The target is a response regulator receiver protein from Pirellulaceae.

Target sequence: MFIDDDPVDQTLYQRMCDRSDEVESTVYFSYADEALEQLTAHPECRPDLIFLDMRIPRMSGLEFLQQIDALGADTTAKMNVIIATTSIHPDDKEAATAFSFVLDFVTKPISNEQLQRIIDELRRA

Starting nanobody, numbered sequentially along the chain: QLQLVESGGGLVQAGGSMRLSCAASRNVIQYAVGWHRQAPGKQRELVAKIIRGPIDYADSVKGRFTISRDNTKNTVYLQMNSLKVEDTAVYYCAARRLAEVEPYWGQGTQVTVSS

Modelled complex:
């Protein structure tokens, strides 16, 4: 799952994922509140990995993380979030790092090597 | 700066058991943590890793080795059962954040399995 309102970033992610043998499916949201609605309504369709841009309109990345945390430990234990943003304010980084399901931060644009490395770490043997 | 210190290695007879410990200088719940080993004249190989829920084992150790962690003690364990001579190696603890290129490594602990 990718939560990013920039169509250039979405196109880049789609190209990188289409070229990967390890990615079965992708879903794209321009707004985090819509992604949250899907996650809440369809727990059986939960993604293995979420890439979240912190700087998005309507619901912010930080608000999204707070709403995910409020779903409870049983839900968040199976969630893996990578923050992907062009820049991150130190206060936002500290606040986001407090969530155990936020595994890392990357500066956009995300390289194919970075994406593949993250996927490989989450891959089962 | 994350520091990893392995302990619990030594000499053991084949068929025996041993538990390795890896003490981290801080919480590693957000890290991919695991054990690697390097036998004499061989390349370092993954033995076991854990990232939050999923656990991954090398085929050669499945059913014999168990990785676990205690986040309250910032410690990762490797329980090794039914040890074989071919398990003789230096065992390294590793921790990596998903987007980082290089893991943090411990100094290693020697495990020697005698027949």
């Amino acid at each position: 799952m990718f939560i990013d309102d920039d169509p250039v970033d979405q196109t880049l992610y789609q190209r990188m994922c289409d070229r990967s043998d390890e990615v079965e499916s992708t879903v794209y949201f321009s707004y985090a509140d819509e992604a949250l609605e899907q996650l809440t309504a369809h727990p059986e369709c939960r993604p293995d990995l979420i890439f979240l841009d912190m700087r998005i309109p309507r619901m912010s990345g930080l608000e999204f993380l707070q709403q995910i945390d409020a779903l409870g430990a049983d839900t968040t234990a199976k969630m893996n979030v990578i923050i992907a943003t062009t820049s991150i304010h130190p206060d936002d980084k500290e606040a986001a790092t407090a969530f155990s399901f936020v595994l890392d931060f990357v500066t956009k644009p995300i390289s194919n090597e970075q994406l593949q490395r993250i996927i490989d770490e989450l891959r089962r043997a | 700066q994350l520091q990893l210190v392995e302990s619990g290695g030594g000499l053991v007879q084949a068929g025996g058991s041993m538990r390795l410990s890896c003490a981290a200088s801080r919480n590693v719940i957000q890290y991919a943590v695991g054990w690697h080993r390097q036998a004499p004249g061989k390349q370092r190989e993954l033995v076991a890793k854990i990232i939050r829920g999923p656990i991954d084992y090398a085929d050669s150790v499945k059913g014999r080795f168990t990785i676990s962690r205690d986040n309250t003690k910032n410690t990762v364990y490797l329980q090794m059962n039914s040890l074989k001579v071919e398990d003789t190696a230096v065992y390294y603890c590793a921790a990596r954040r998903l987007a980082e290129v290089e893991p943090y490594w411990g100094q290693g602990t020697q495990v020697t399995v005698s027949s």

Every structure and change in binding described here is a computed prediction, not a measurement.

## Trial 1: Leu98Glu/Glu100Ser

The Leu98Glu/Glu100Ser variant is predicted to lose affinity relative to the starting nanobody, the first baseline. These CDR3 edits remove a hydrophobic side chain and move a negative charge by two positions. Neither version docks reliably, so contacts cannot explain the loss.

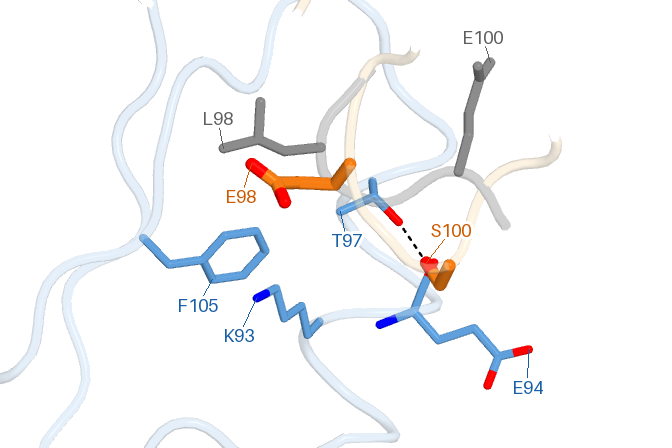
Leu98Glu/Glu100Ser near target Lys93, Glu94, Thr97 and Phe105, with old side chains gray (overlaid on the new pose), new ones orange and target residues blue. These views use one predicted model apiece and draw its polar contacts as dashes; the text follows the consensus of the predictions, so the two can differ.

## Trial 2: Gln30Ser/Ala99Arg

Against the target, the Gln30Ser/Ala99Arg form is modelled as performing worse than the baseline. CDR1 gets a shorter polar residue and CDR3 a long, positive one. Without a trustworthy complex, the cause stays open.

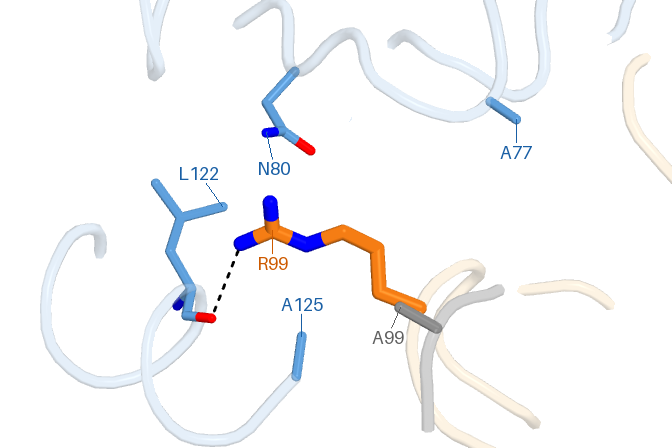
Ala99Arg, with the old binder overlaid on the new pose, near target Ala77, Asn80, Leu122 and Ala125.

## Trial 3: Ile29Phe/Asp56Glu

The Ile29Phe/Asp56Glu variant is expected to lose affinity for the target. It puts an aromatic ring in CDR1 and lengthens a CDR2 acid by one carbon. The binding geometry remains too uncertain to blame either edit.

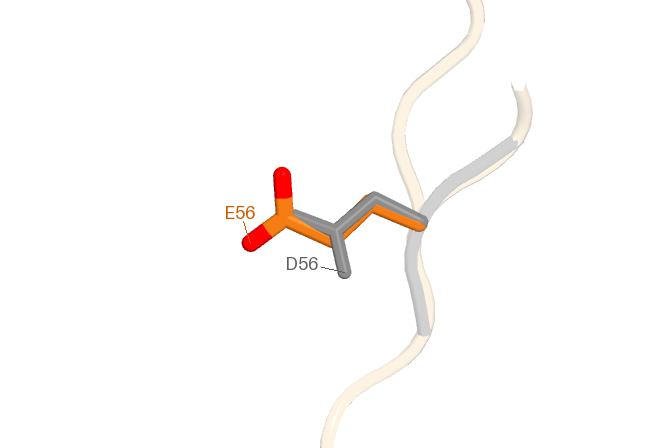
Asp56Glu, with the old binder overlaid on the new pose and no target residue near enough to draw.

## Trial 4: Ile29Pro/Val101Leu

The binder bearing Ile29Pro/Val101Leu is predicted to engage the target less tightly than the baseline does. Proline restricts the CDR1 backbone and leucine adds bulk to CDR3, but no dependable pose shows which matters.

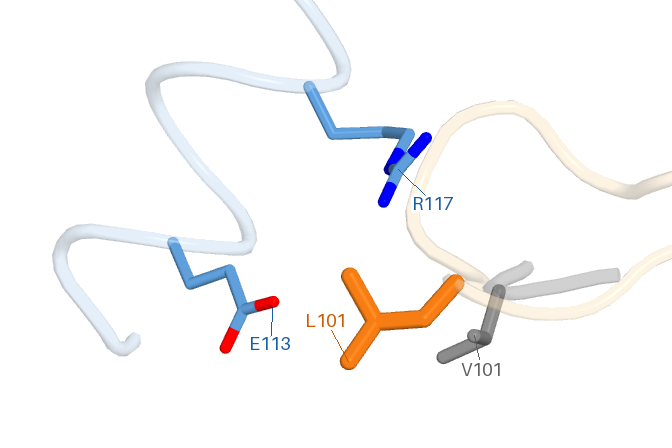
Val101Leu beside target Glu113 and Arg117.

## Trial 5: Asp56Ser/Arg96Asn

Asp56Ser/Arg96Asn is computed to leave the binder about as able to bind as before. Two oppositely charged residues become neutral, preserving the net charge. Docking is still unresolved, and the starting sequence remains the baseline.

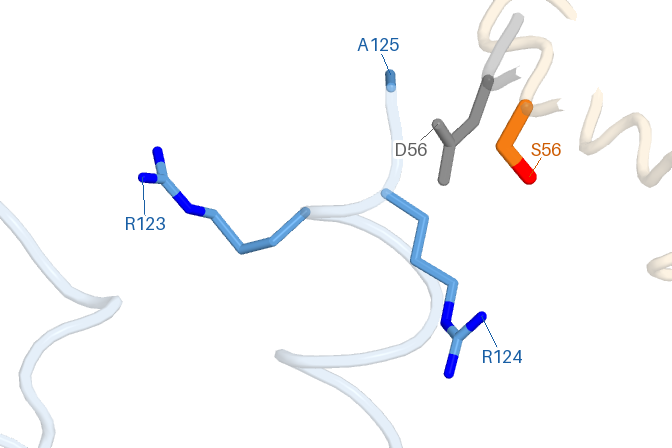
Asp56Ser beside target Arg123, Arg124 and Ala125.

## Trial 6: Lys49Asn/Leu98Asp

The Lys49Asn/Leu98Asp variant loses predicted affinity. Both variants with an acid at binder position 98 have now fallen short, which may mean it prefers a hydrophobic residue. Each carries a second edit, however, and neither has a reliable pose.

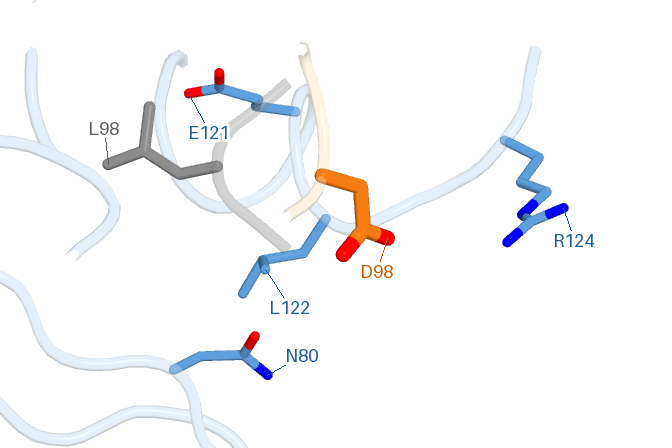
Leu98Asp, with the old binder overlaid on the new pose, near target Asn80, Glu121, Leu122 and Arg124.

## Trial 7: Pro54Arg/Leu98Val

The Pro54Arg/Leu98Val form is predicted to perform better against the target and becomes the baseline. There is now a credible pose to interpret. Binder Val98 in CDR3 rests against target Leu103, Ile118, Glu121 and Leu122, a largely hydrophobic patch that plausibly suits a compact, branched side chain.

In CDR2, Arg54 hydrogen-bonds to the backbone of target Leu122 and Arg123 and lies along Arg123 and Arg124. Either edit, or both, could account for the gain.

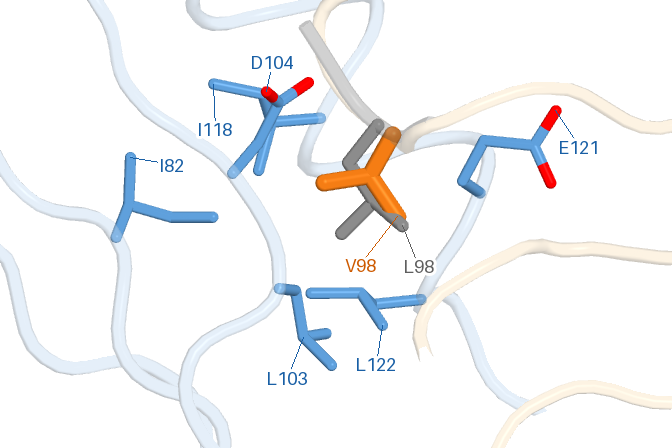
Leu98Val among target Ile82, Leu103, Asp104, Ile118, Glu121 and Leu122.

## Trial 8: Arg54Ile/Glu100Asp

The Arg54Ile/Glu100Asp variant is expected to keep roughly the affinity of the baseline, which stays in place. Binder Ile54 gives up arginine's hydrogen bonds and leans on target Leu122. Binder Glu100 only grazes target Asp104 and Arg117, whereas Asp100 makes a backbone hydrogen bond to Arg117 but brings its negative charge close to Asp104. The gains and losses may cancel.

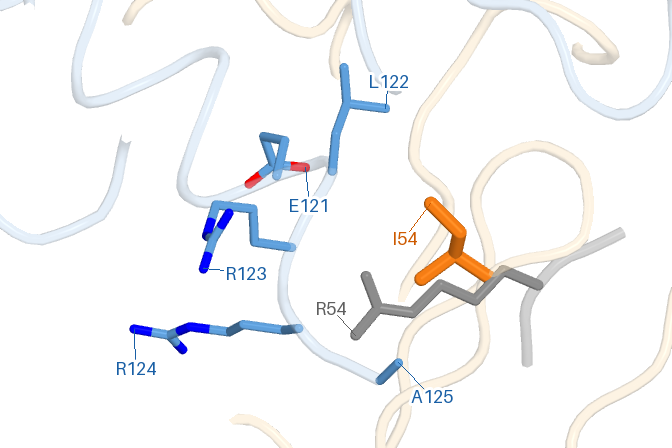
Arg54Ile beside the target stretch from Glu121 to Ala125.

## Trial 9: Ala99Thr/Glu100Gly

The binder bearing Ala99Thr/Glu100Gly is modelled as engaging less tightly than the baseline. Binder Ala99 uses its backbone to hydrogen-bond with target Asp104 and Arg117. Thr99 still bonds to Asp104 and reaches target Val106, but the Arg117 bond disappears.

Position 100 makes little contact either way, although glycine could loosen CDR3. That flexibility or the missing bond may outweigh a new salt bridge between binder Arg97 and target Asp104.

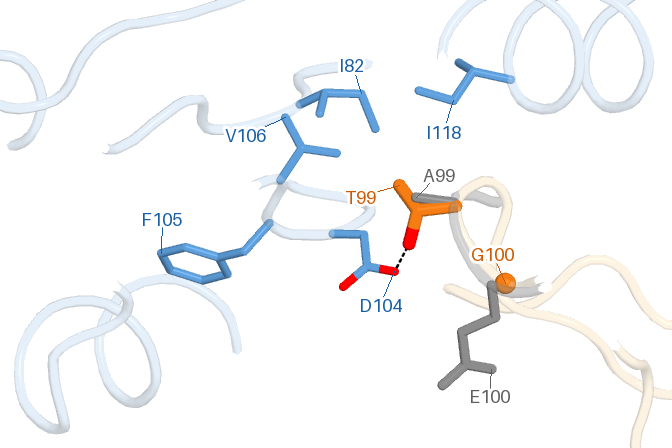
Ala99Thr/Glu100Gly near target Ile82, Asp104, Phe105, Val106 and Ile118.

## Trial 10: Ala32Ser/Asp56Gln

Ala32Ser/Asp56Gln is predicted to leave the binder better able to bind, and both edits enter the baseline. In CDR1, Ala32 only brushes target Glu121, while serine, with its hydroxyl, hydrogen-bonds to it. In CDR2, Asp56 scarcely reaches target Ala125, while the longer, neutral glutamine bonds to the backbone of target Arg123.

Binder Arg54 also gains a salt bridge with target Asp48, and binder Arg52 loses its bond to the backbone of target Ser100. Turning marginal contacts into hydrogen bonds probably helps, though the two edits cannot be separated.

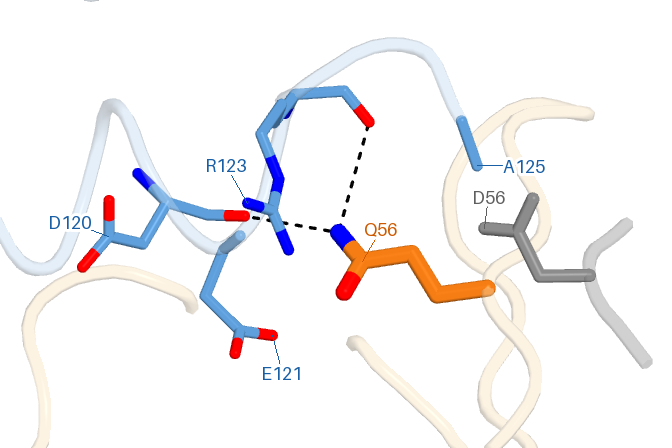
Asp56Gln near target Asp120, Glu121, Arg123 and Ala125.

## Trial 11: Ile29Tyr/Arg54Pro

The Ile29Tyr/Arg54Pro variant loses computed affinity. Binder Tyr29 sits against target Ser100 as isoleucine does, so the ring finds no new partner. Binder Pro54 merely skims target Arg124, giving up the salt bridge to Asp48 and the bond to the Leu122 backbone, but also removing a positive charge near Arg124. The cost could come from either position.

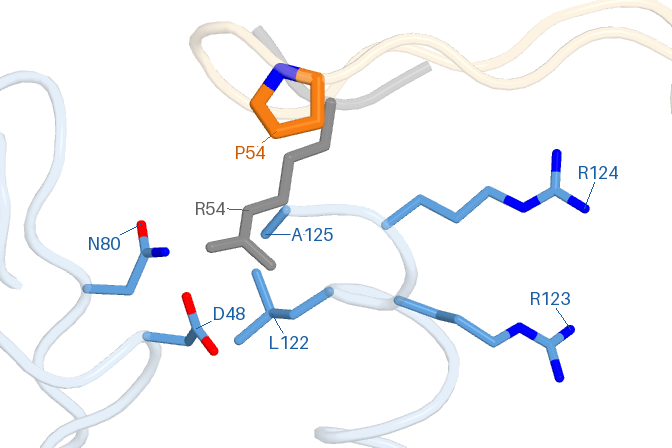
Arg54Pro near target Asp48, Asn80 and Leu122 through Ala125.

## Trial 12: Ile55Val/Arg97His

The Ile55Val/Arg97His form is predicted to perform far worse than the baseline, and it no longer docks convincingly. In the baseline, binder Ile55 hardly meets target Ala125, whereas binder Arg97 bonds to the backbone of target Leu103 and lies against Asp104. That makes the shorter, mostly neutral histidine the likelier culprit, though it is not tested alone.

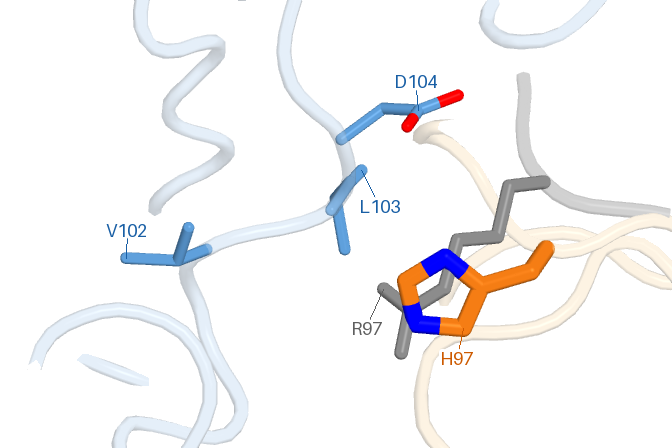
Arg97His, overlaid on the baseline pose, near target Val102, Leu103 and Asp104.

## Trial 13: Ser32Lys/Arg97Tyr

The Ser32Lys/Arg97Tyr variant is expected to lose a great deal of affinity, and its placement is uncertain. It replaces the binder residues that hydrogen-bond to target Glu121 and Leu103. Lysine complements glutamate in charge but may be too long for serine's place. A second steep drop with a ring at binder position 97 suggests that arginine matters there.

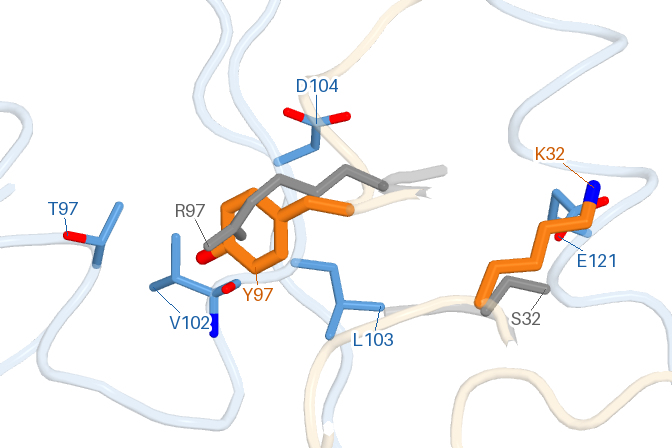
Ser32Lys/Arg97Tyr, overlaid on the baseline pose, near target Thr97, Val102, Leu103, Asp104 and Glu121.

## Trial 14: Gln56Leu/Arg96Thr

The binder bearing Gln56Leu/Arg96Thr is predicted to hold the target less tightly than the baseline does. Binder Leu56 contacts target Ala125, but its side chain cannot replace glutamine's hydrogen bond to Arg123.

Binder Arg96 lies against target Arg117 and forms a salt bridge with Glu121, which the short threonine hardly reaches. Losing these polar links seems to outweigh any relief from separating the two arginines.

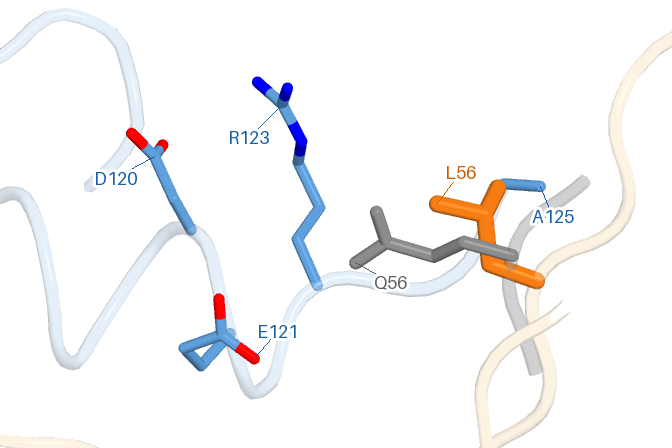
Gln56Leu near target Asp120, Glu121, Arg123 and Ala125.

## Trial 15: Arg52Trp/Gln56Val

Arg52Trp/Gln56Val is computed to leave the binder far less able to bind. Arg52 in CDR2 hydrogen-bonds to target Asn80 and the backbone of Thr76 and Met79, a network tryptophan cannot reproduce. The pose shifts, putting Trp52 on target Leu103, Ile118, Glu121 and Leu122, largely the patch binder Val98 occupies in the baseline.

Binder Val56 finds no lasting partner, and CDR1 moves off target Phe99 and Ser100, with its Gln30 now against Thr97, Leu103 and Asp104. The new packing appears to be a poor substitute for the original arrangement.

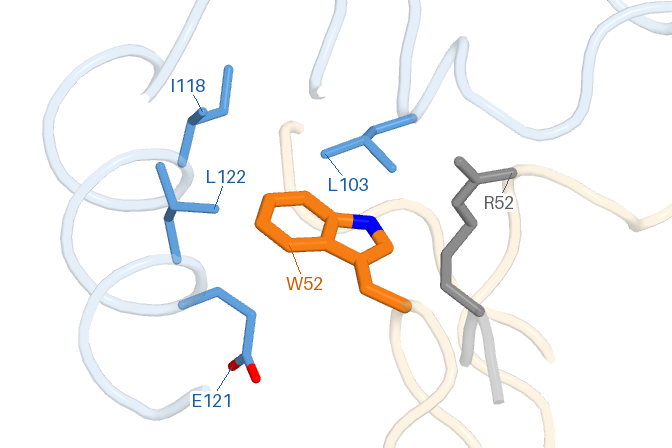
Arg52Trp, with the old binder overlaid on the new pose, near target Leu103, Ile118, Glu121 and Leu122.

## Trial 16: Gly53Ser/Arg54Pro

The Gly53Ser/Arg54Pro variant gains predicted affinity and becomes the baseline. Binder Ser53 lightly touches target Arg124, where glycine has no stable contact. Pro54 gives up arginine's links to target Asp48 and Leu122, but replaces a like-charge approach to Arg124 with a backbone hydrogen bond.

Binder Ser32 now also nestles against target Glu121, binder Lys49 bonds to that glutamate's backbone, and binder Ile51 takes over from Arg52 against target Leu103. Arg54Pro also appears in the weaker variant of trial 11, so the accompanying edit matters. Serine and proline together may shape CDR2 favorably, or Tyr29 may explain the earlier loss.

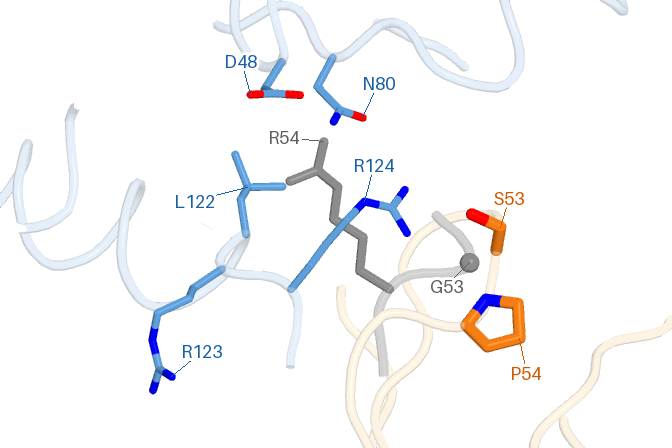
Gly53Ser/Arg54Pro near target Asp48, Asn80, Leu122, Arg123 and Arg124.

## Trial 17: Val98Phe/Ala99Asp

The Val98Phe/Ala99Asp form is modelled as performing far worse than the baseline, with no reliable pose. In the baseline, these two small binder residues cover target Leu103, Ile118 and Leu122 while their backbones hydrogen-bond to Asp104. Phenylalanine may be too bulky for that close approach, and aspartate would put a negative charge beside acidic Asp104 and hydrophobic Ile118. Either could disrupt the fit.

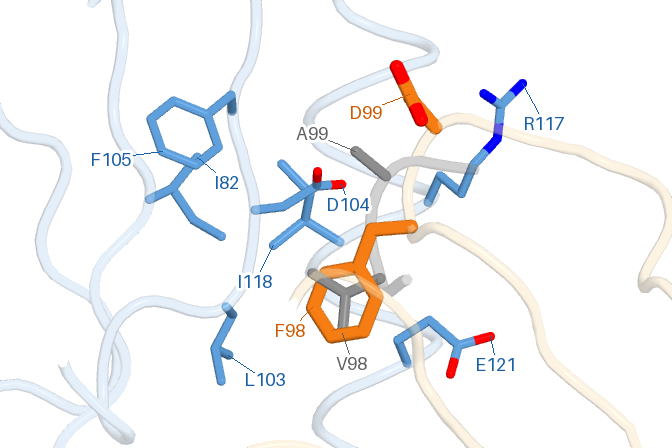
Val98Phe/Ala99Asp near target Ile82, Leu103, Asp104, Phe105, Arg117, Ile118 and Glu121.

## What the target wants

The best design overall comes from trial 16. It carries Ala32Ser/Gly53Ser/Asp56Gln/Leu98Val, with position 54 back at its starting proline. It is predicted to bind far better than the starting nanobody, through a confidently modelled interface.

Final sequence: QLQLVESGGGLVQAGGSMRLSCAASRNVIQYSVGWHRQAPGKQRELVAKIIRSPIQYADSVKGRFTISRDNTKNTVYLQMNSLKVEDTAVYYCAARRVAEVEPYWGQGTQVTVSS

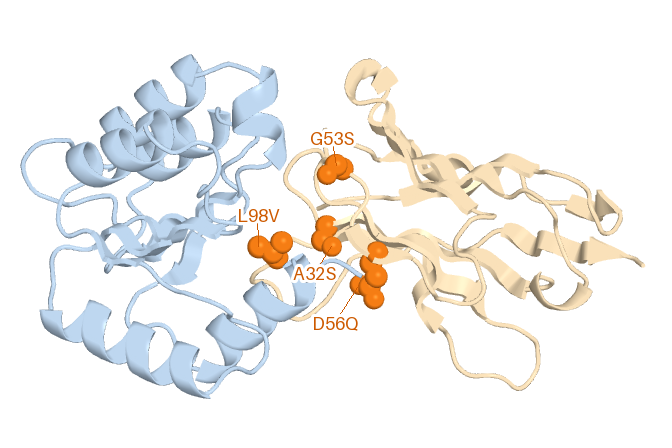
The whole final complex, with the target pale blue, the binder pale orange and side chains that differ from the start as orange spheres.

The predictions favor small hydrophobic residues at binder positions 98 and 99. Valine and alanine fit against target Leu103, Ile118 and Leu122 while letting the CDR3 backbone bond to Asp104 and Arg117. Beside this patch, target Glu121 is a polar hub, taking salt bridges from binder Lys49 and Arg96 and a hydrogen bond from the small Ser32.

They also favor long hydrogen-bond donors that reach the target's backbone: binder Gln30 to Thr97, Phe99 and Val102, binder Arg52 to Thr76 and Met79, and binder Arg97 to Leu103. Binder Ile51 adds hydrophobic packing, while Pro54, Ile55 and Tyr57 hold the target's terminal Arg124 and Ala125 through backbone hydrogen bonds. Neutral, polar Ser53 and Gln56 suit this stretch of the binder, although Gln56 ends up resting on target Ala125 rather than bonding to Arg123.

The predictions argue against acids or bulky side chains at binder positions 98 and 99, rings in place of Arg52 or Arg97, and edits that give up the polar links to target Glu121. Because every trial changes two residues, each single-position preference remains an inference.